Substitutions in a minibinder against an Aspergillus terreus DRBM domain-containing protein

The target, a DRBM domain-containing protein from Aspergillus terreus: MSAPSSSLSDYWQRELQAHCQKIGLPAPVFHIISDRRGGRTAWSSFVELKVANVSSPYWFDGEYTNNAKEAAAEAALKWLQNPSMTPTFYTGPGAPPTNNMYARNLRR

The starting minibinder: NPLRYEVRVRMSRRRRRPPSLYRVMRLVIRVARESGLGPANAEVSRDREDNSFVVRYRPAPGESARAVRAFLRRVRRELLALQ

This is the structural model for those sequences.
Amino acid sequence: MSAPSSSLSDYWQRELQAHCQKIGLPAPVFHIISDRRGGRTAWSSFVELKVANVSSPYWFDGEYTNNAKEAAAEAALKWLQNPSMTPTFYTGPGAPPTNNMYARNLRR
Amino acid sequence: NPLRYEVRVRMSRRRRRPPSLYRVMRLVIRVARESGLGPANAEVSRDREDNSFVVRYRPAPGESARAVRAFLRRVRRELLALQ
């Protein structure tokens, strides 16, 4: 009812997979992470590509793991199609950002 | 919720910094692959209330409970070695 084709639950994941196949990269692999503090749990994802790990730009308040995977896939595909962009990468040593990040970047 | 295995690994208070969630997830992914398990079926949670990491694994059809438990024992061992 409220689901146009661009809102399919795994649209970006499928588009990323197709693009990787087209350009000769291995299939993307999604990983789920969470961070629990102060009685709240935030959820996110990153996608493992051969060339980089690309994170969801968001932490979700609740176990919205498919939404986290979709956000990671969208960021990865947009970066692969325009490598001059500088998306948020989950390639550094640190944990996801502070409590402030939960408040500003949560999606529902 | 499907059958899910987990291990909780409490980090030492003697260390000033536990390993990052990223480093732990990289370790978990590597061990899963070396164990013949699907790394996408693992997830890692940082639990700051007891200074721990929780590693959860949901077996795919055909993956044995023995293999998953061995994987989690190895993850625990290697994660403790990181501190």
């Amino acid at each position: 009812m409220s689901a146009p084709s661009s809102s399919l639950s795994d649209y970006w994941q499928r588009e990323l997979q197709a693009h990787c196949q087209k350009i000769g990269l291995p299939a993307p692999v999604f990983h789920i992470i969470s961070d629990r503090r102060g009685g709240r749990t935030a959820w996110s994802s990153f996608v493992e590509l051969k060339v980089a790990n690309v994170s969801s730009p968001y932490w979700f308040d609740g176990e919205y793991t498919n939404n986290a995977k979709e956000a990671a896939a969208e960021a990865a595909l947009k970066w692969l199609q325009n490598p001059s962009m500088t998306p948020t990468f989950y390639t550094g040593p640190g944990a996801p950002p502070t409590n402030n990040m939960y408040a500003r970047n949560l999606r529902r | 919720n499907p059958l899910r295995y987990e291990v909780r690994v409490r980090m030492s208070r003697r260390r000033r910094r536990p390993p990052s969630l990223y480093r732990v997830m990289r370790l978990v992914i590597r061990v899963a692959r070396e164990s013949g398990l699907g790394p996408a079926n693992a997830e890692v949670s940082r639990d700051r209330e007891d200074n721990s990491f929780v590693v959860r694994y949901r077996p795919a059809p055909g993956e044995s409970a023995r293999a998953v438990r061995a994987f989690l024992r190895r993850v625990r061992r290697e994660l403790l070695a990181l501190q």

Every structure and every effect on binding described here comes from computation, not from experiment.

1. The starting binder's Tyr22, in its first helix, hydrogen-bonds to the target's Asn53. Is glutamate in place of Tyr22 predicted to disrupt association with the target? Yes, severely, so the starting design remains the current lead. Glu22 rests against the target's Tyr90 without the bond to Asn53, and the binder's Ile29 loses contact with the target's Phe46. A short, charged side chain is probably a poor stand-in for the broad ring of tyrosine.

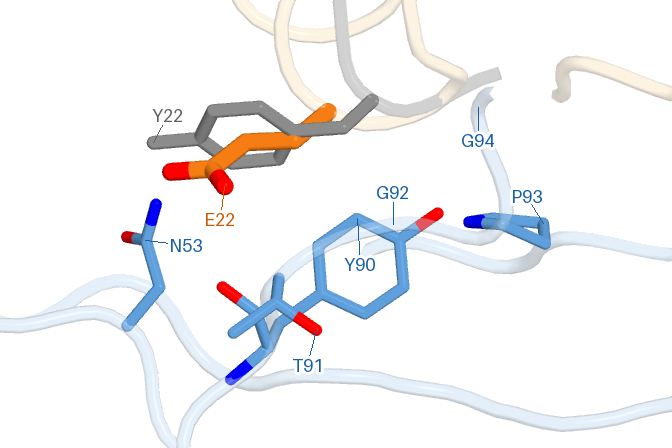
Glutamate in place of Tyr22 near the target's Asn53 and Tyr90, with the old side chain gray, the new one orange and target residues blue. Throughout, dashed lines are the polar contacts of just the one model drawn; the description keeps to bonds found in a majority of the models.

2. The binder's Arg4 lies in a loop and has no lasting contact with the target. Is histidine in place of Arg4 predicted to enhance affinity, reduce it or leave it alone? It reduces predicted affinity sharply and is dropped. His4 makes no regular contact either, so the contacts do not explain the loss.

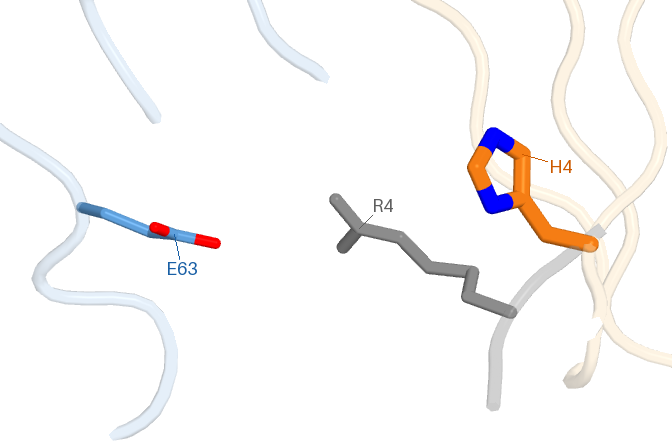
Histidine in place of Arg4, with the target's Glu63.

3. The binder's Arg48, in the loop after its second strand, lies against the target's Asp35 and Arg37. It forms a salt bridge with Asp35 and a backbone hydrogen bond with the target's Arg36, but its positive charge is close to that of Arg37. If the binder carried histidine in place of Arg48, would predicted binding get stronger? Yes, it would, and this design becomes the current lead. His48 keeps the backbone bond, still leans on Arg37, and hydrogen-bonds to both Asp35 and Arg37, while the binder's Arg46 stops touching Asp35. Histidine is mostly uncharged, so relief from repulsion, together with the new hydrogen bonds, probably outweighs the lost salt bridge.

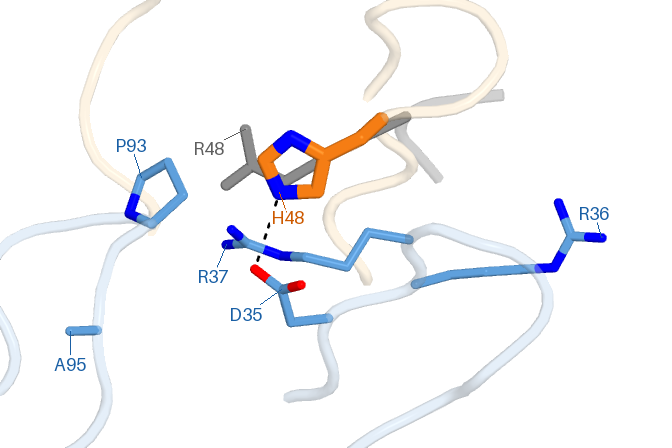
Histidine in place of Arg48, beside the target's Asp35, Arg36 and Arg37.

4. Pro2, in a loop at the start of the binder, does not engage the target. What is the predicted verdict on glycine in place of Pro2? Indifferent: there is no real change, and proline stays. Gly2 is also free of the target, and extra flexibility here seems to matter little.

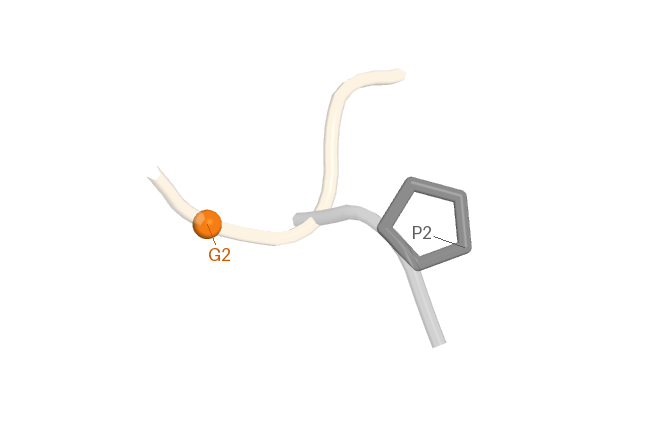
Glycine in place of Pro2, with the old binder laid onto the new pose and no target residue close enough to draw.

5. Leu21, in the binder's first helix, sits against the target's Ile33. Does tryptophan in place of Leu21 disrupt the modelled association? Yes, greatly, and leucine is kept. Trp21 touches Ile33 and spreads onto the target's Ser34, Asp35 and Trp59, but the binder's Tyr22 loses the contact it has with the target's Thr91 in the current lead. The large double ring may be shifting the helix out of its preferred position.

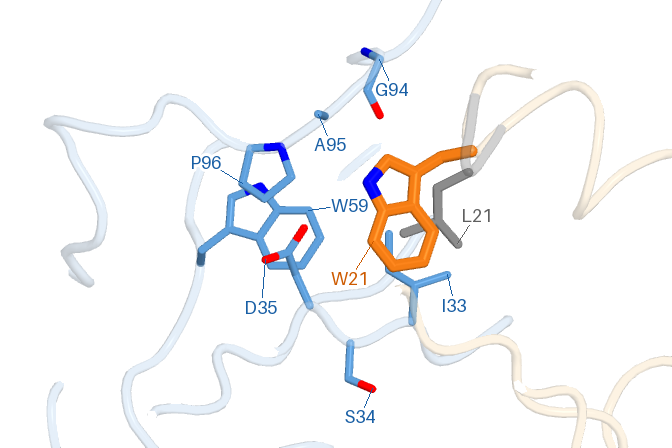
Tryptophan in place of Leu21, near the target's Ile33, Ser34, Asp35 and Trp59.

6. The binder's Ala40, in a loop, only grazes the target's Val29, Phe30 and His31. How should glycine in place of Ala40 be classed for predicted affinity? It is neutral, and the current lead stands. Gly40 brushes the same residues, which suggests that alanine's methyl group contributes little.

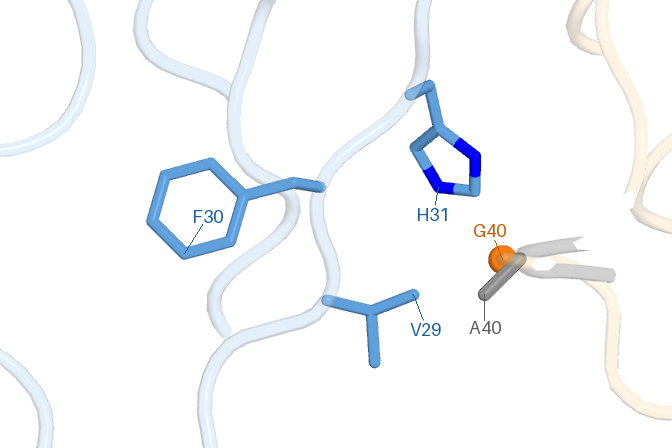
Glycine in place of Ala40, opposite the target's Val29, Phe30 and His31.

7. Met25, in the binder's first helix, lies across the target's His31, Ile33 and Phe46. Would serine in place of Met25 be expected to strengthen binding? Yes, predicted binding gets stronger, and the design with both Ser25 and His48 becomes the current lead. Of those target residues, Ser25 touches only Phe46. The contacts alone do not account for the gain, though a smaller side chain may let the helix settle more comfortably against the target's strands.

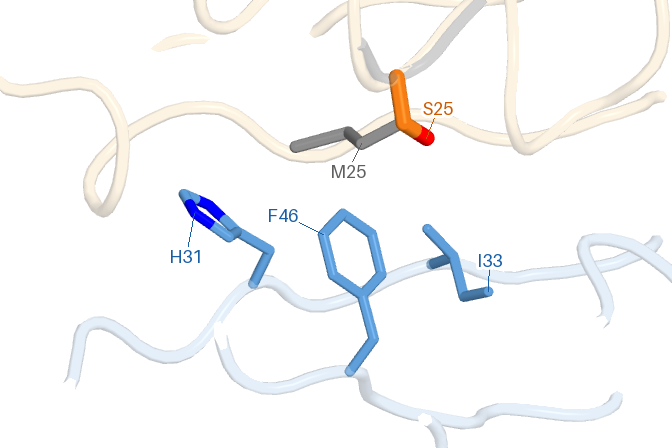
Serine in place of Met25, facing the target's His31, Ile33 and Phe46.

8. The binder's Pro18, in the loop before the first helix, makes no consistent contact with the target. What is the computed verdict on leucine in place of Pro18? Indifferent: binding is predicted to stay much the same, and the substitution is not kept. Elsewhere the binder's Ser45 nestles against the target's Ser34, but Leu18 itself finds no partner, so its hydrophobic surface apparently goes unused.

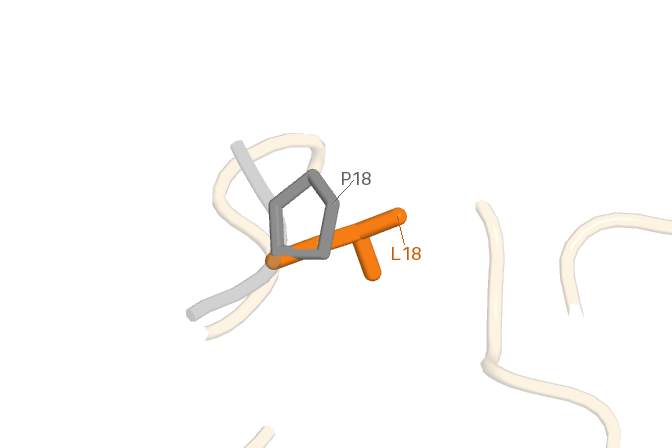
Leucine in place of Pro18, with no target residue close enough to draw.

9. In the current lead, the binder's Leu21 still rests on the target's Ile33. Is histidine in place of Leu21 predicted to disrupt association? No, association is essentially unaffected, and leucine stays. His21 keeps the Ile33 contact, hydrogen-bonds to the backbone of the target's Ser34, and bonds through its own backbone to the target's Tyr90. The binder's Ser25 also touches and hydrogen-bonds to Tyr90. The compact ring seems to fit, but its polar bonds may only repay the cost of shedding water.

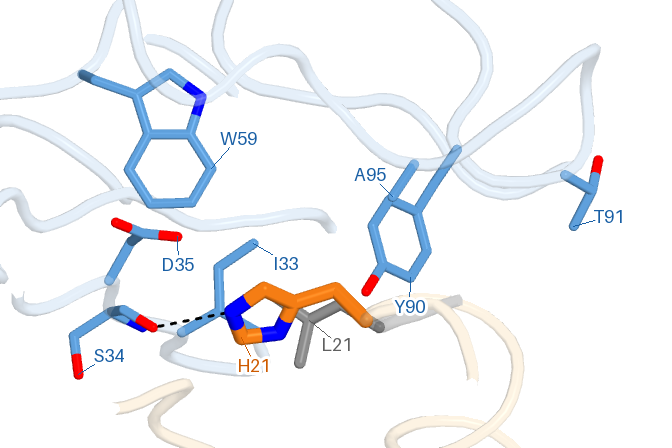
Histidine in place of Leu21, near the target's Ile33, Ser34 and Tyr90.

10. Arg46, in the binder's second strand, forms backbone-to-backbone hydrogen bonds with the target's Ser34 and Arg36. Is glutamate in place of Arg46 expected to enhance affinity, reduce it or be neutral? It greatly reduces predicted affinity and is discarded. The model cannot place this binder on the target reliably, so any explanation is tentative. Glutamate could in principle make the same backbone bonds, but its negative charge would lie near the target's Asp35, and repulsion may unsettle the strand pairing.

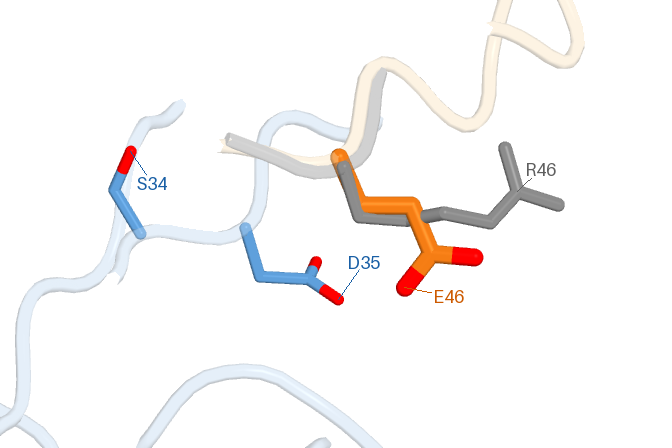
Glutamate in place of Arg46, with the variant laid onto the earlier design's pose beside the target's Ser34 and Asp35.

11. The binder's Leu21 offers a branched, nonpolar side chain to the target's Ile33. With tyrosine in place of Leu21, would modelled binding get stronger? No, it would weaken a great deal, so the current lead holds. Tyr21 touches Ile33 and extends to the target's Trp59. As with tryptophan, the longer reach brings no benefit, probably because the ring is too bulky for the site.

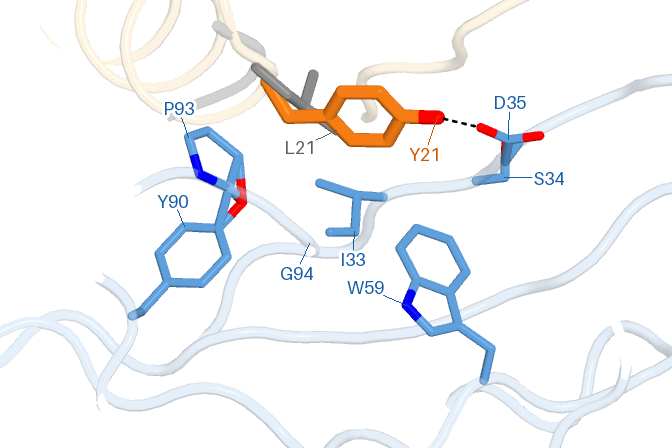
Tyrosine in place of Leu21, near the target's Ile33 and Trp59.

12. The binder's Ser20, just before the first helix, has no dependable target contact in the current lead. What is the predicted verdict on threonine in place of Ser20? Indifferent: little changes, and serine is retained. Thr20 has no such contact either, although the binder's Tyr22 regains its hydrogen bond to the target's Asn53. Exchanging one small hydroxyl-bearing residue for another is presumably too mild to matter here.

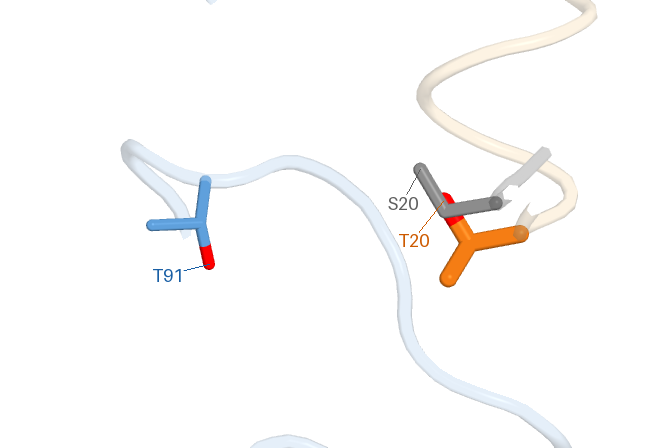
Threonine in place of Ser20, with the target's Thr91.

13. Arg23 belongs to the binder's first helix but does not engage the target. Does glutamate in place of Arg23 disrupt association in the model? No, association is about the same, and arginine stays. Glu23 also remains clear of the target, which is probably why even a reversal of charge is tolerated.

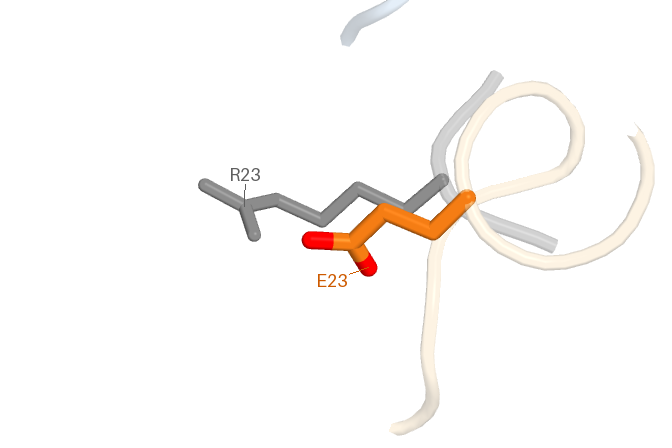
Glutamate in place of Arg23, with no target residue near enough to draw.

14. The contact between the binder's Leu21 and the target's Ile33 is a hydrophobic one. Which category of predicted affinity fits phenylalanine in place of Leu21: enhancing, reducing or neutral? Reducing, by a wide margin, and it is not adopted. Phe21 lies against the target's Ile33 and Tyr90, and its backbone hydrogen-bonds to Tyr90. Since phenylalanine, tyrosine and tryptophan all fare badly while the smaller histidine is tolerated, size and shape seem to matter more here than polarity.

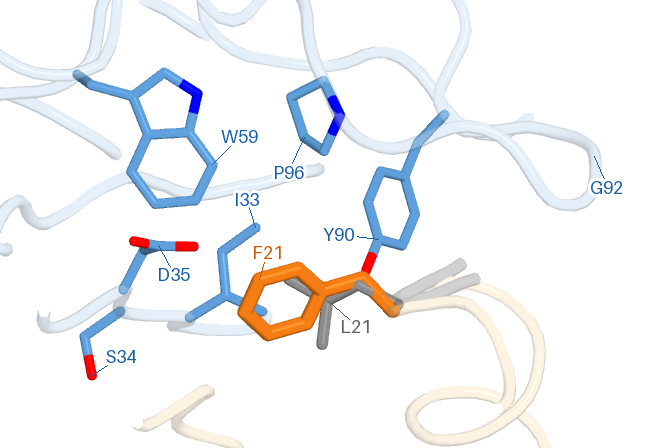
Phenylalanine in place of Leu21, near the target's Ile33 and Tyr90.

15. The binder's Ala40 is in only glancing contact with the target's Val29, Phe30 and His31. If the binder carried leucine in place of Ala40, would computed binding get stronger? No, it would weaken instead, so alanine remains. Leu40 merely skims Phe30, and the interface rearranges. The binder's Tyr22 touches and hydrogen-bonds to the target's Asn53, and its Ser25 bonds to the target's His31. However, the binder's Ile29 leaves the target's Phe46, and its Arg33 loses a salt bridge to the target's Glu48. The larger side chain may be nudging the far end of the helix away.

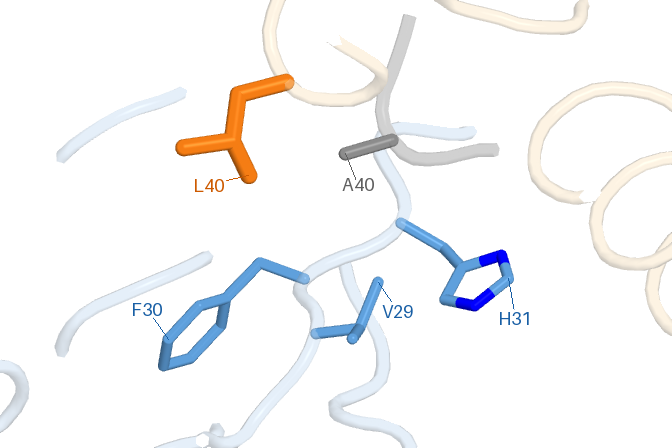
Leucine in place of Ala40, opposite the target's Val29, Phe30 and His31.

16. Asp47, in the binder's second strand, lies against the target's Arg36. What is the modelled verdict on glutamine in place of Asp47? Indifferent: there is no real change, and aspartate is kept. Gln47 lies against Arg36 too, suggesting that this contact does not need a negative charge.

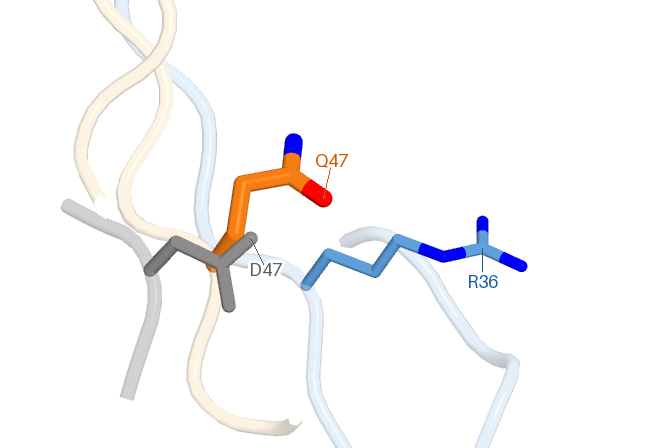
Glutamine in place of Asp47, beside the target's Arg36.

17. The binder's Ala40 skirts the target's Val29, Phe30 and His31. Now that Ser25 is present, is glycine in place of Ala40 predicted to disrupt association? No, association is again largely unaffected, and the current lead stands. Gly40 stays in faint contact with the same residues, while the binder's His48 and Glu49 come to rest on the target's Arg36. Taken with the leucine result, this suggests that the position chiefly needs to stay small.

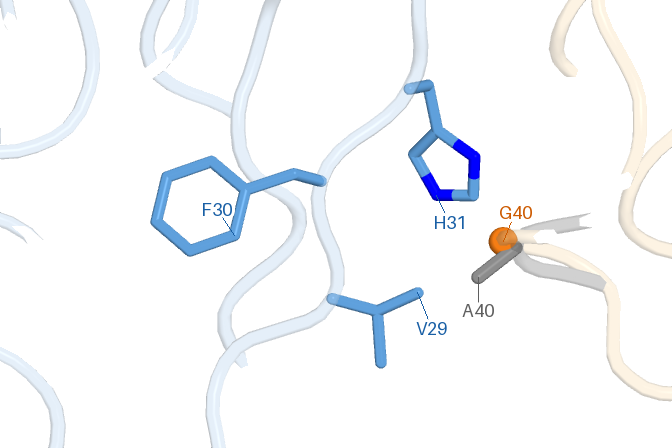
Glycine in place of Ala40 in the Ser25 binder, with the target's Val29, Phe30 and His31.

18. In the current lead, the binder's Tyr22 leans on the target's Thr91. Is arginine in place of Tyr22 predicted to be affinity-enhancing, affinity-reducing or neutral? It is affinity-reducing, and tyrosine stays. Arg22 runs along the target's Tyr90, Thr91 and Gly92 and hydrogen-bonds to the backbone of Tyr90 and Gly92, so the contacts offer no obvious cause. With glutamate also unfavorable, the site may prefer an uncharged ring to a flexible side chain of either charge.

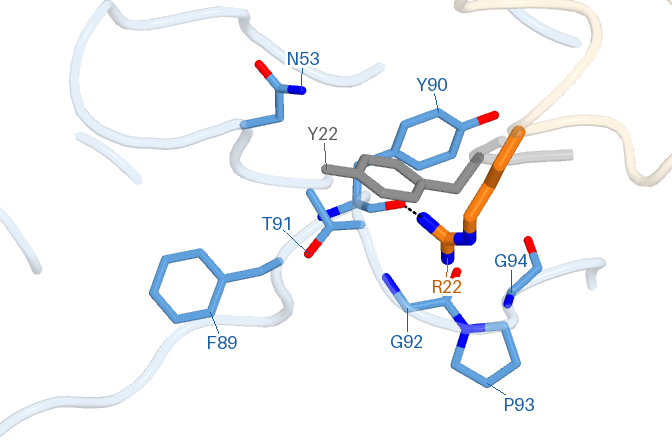
Arginine in place of Tyr22, near the target's Tyr90, Thr91 and Gly92.

The best design overall is design 7, which carries histidine in place of Arg48 and serine in place of Met25. It is predicted to bind far better than the starting binder, and its interface is modelled with confidence.

Its sequence: NPLRYEVRVRMSRRRRRPPSLYRVSRLVIRVARESGLGPANAEVSRDHEDNSFVVRYRPAPGESARAVRAFLRRVRRELLALQ

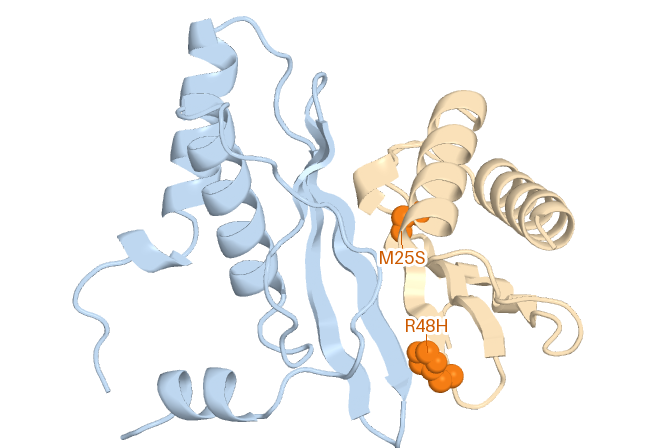
The whole final complex, with the target pale blue, the binder pale orange and the side chains that differ from the start as orange spheres.

The predictions favor a binder that meets this target with both a strand and a helix. Along the strand, the binder's Val44 and Arg46 pair through their backbones with the target's Ser34, and its Arg46 and His48 do so with the target's Arg36. The binder's Ser45 hydrogen-bonds to the target's Ser34, and its Glu43 rests on the target's Ile32. Binder position 48 does better with histidine than arginine, probably because it can bond to the target's Asp35 and Arg37 without a clash of charges. Position 46 favors arginine over glutamate, while position 47 accepts aspartate or glutamine.

Along the binder's helix, the predictions favor a medium-sized leucine or histidine at position 21 against the target's Ile33, tyrosine at position 22 near the target's Thr91, and a small serine at position 25 over the target's Phe46. The binder's Ile29 covers the target's His31 and Phe46, and its Arg33 forms a salt bridge with the target's Glu48, though neither was varied. In the binder's loop, position 40 suits alanine or glycine.

The binder substitutions that the predictions warn against are large aromatic rings at 21, charged side chains at 22, bulk at 40, a negative charge at 46 and, for reasons the contacts do not reveal, histidine at 4. Extra contacts are no guarantee of better predicted binding to this target, where both gains come from replacing a long side chain with a shorter one.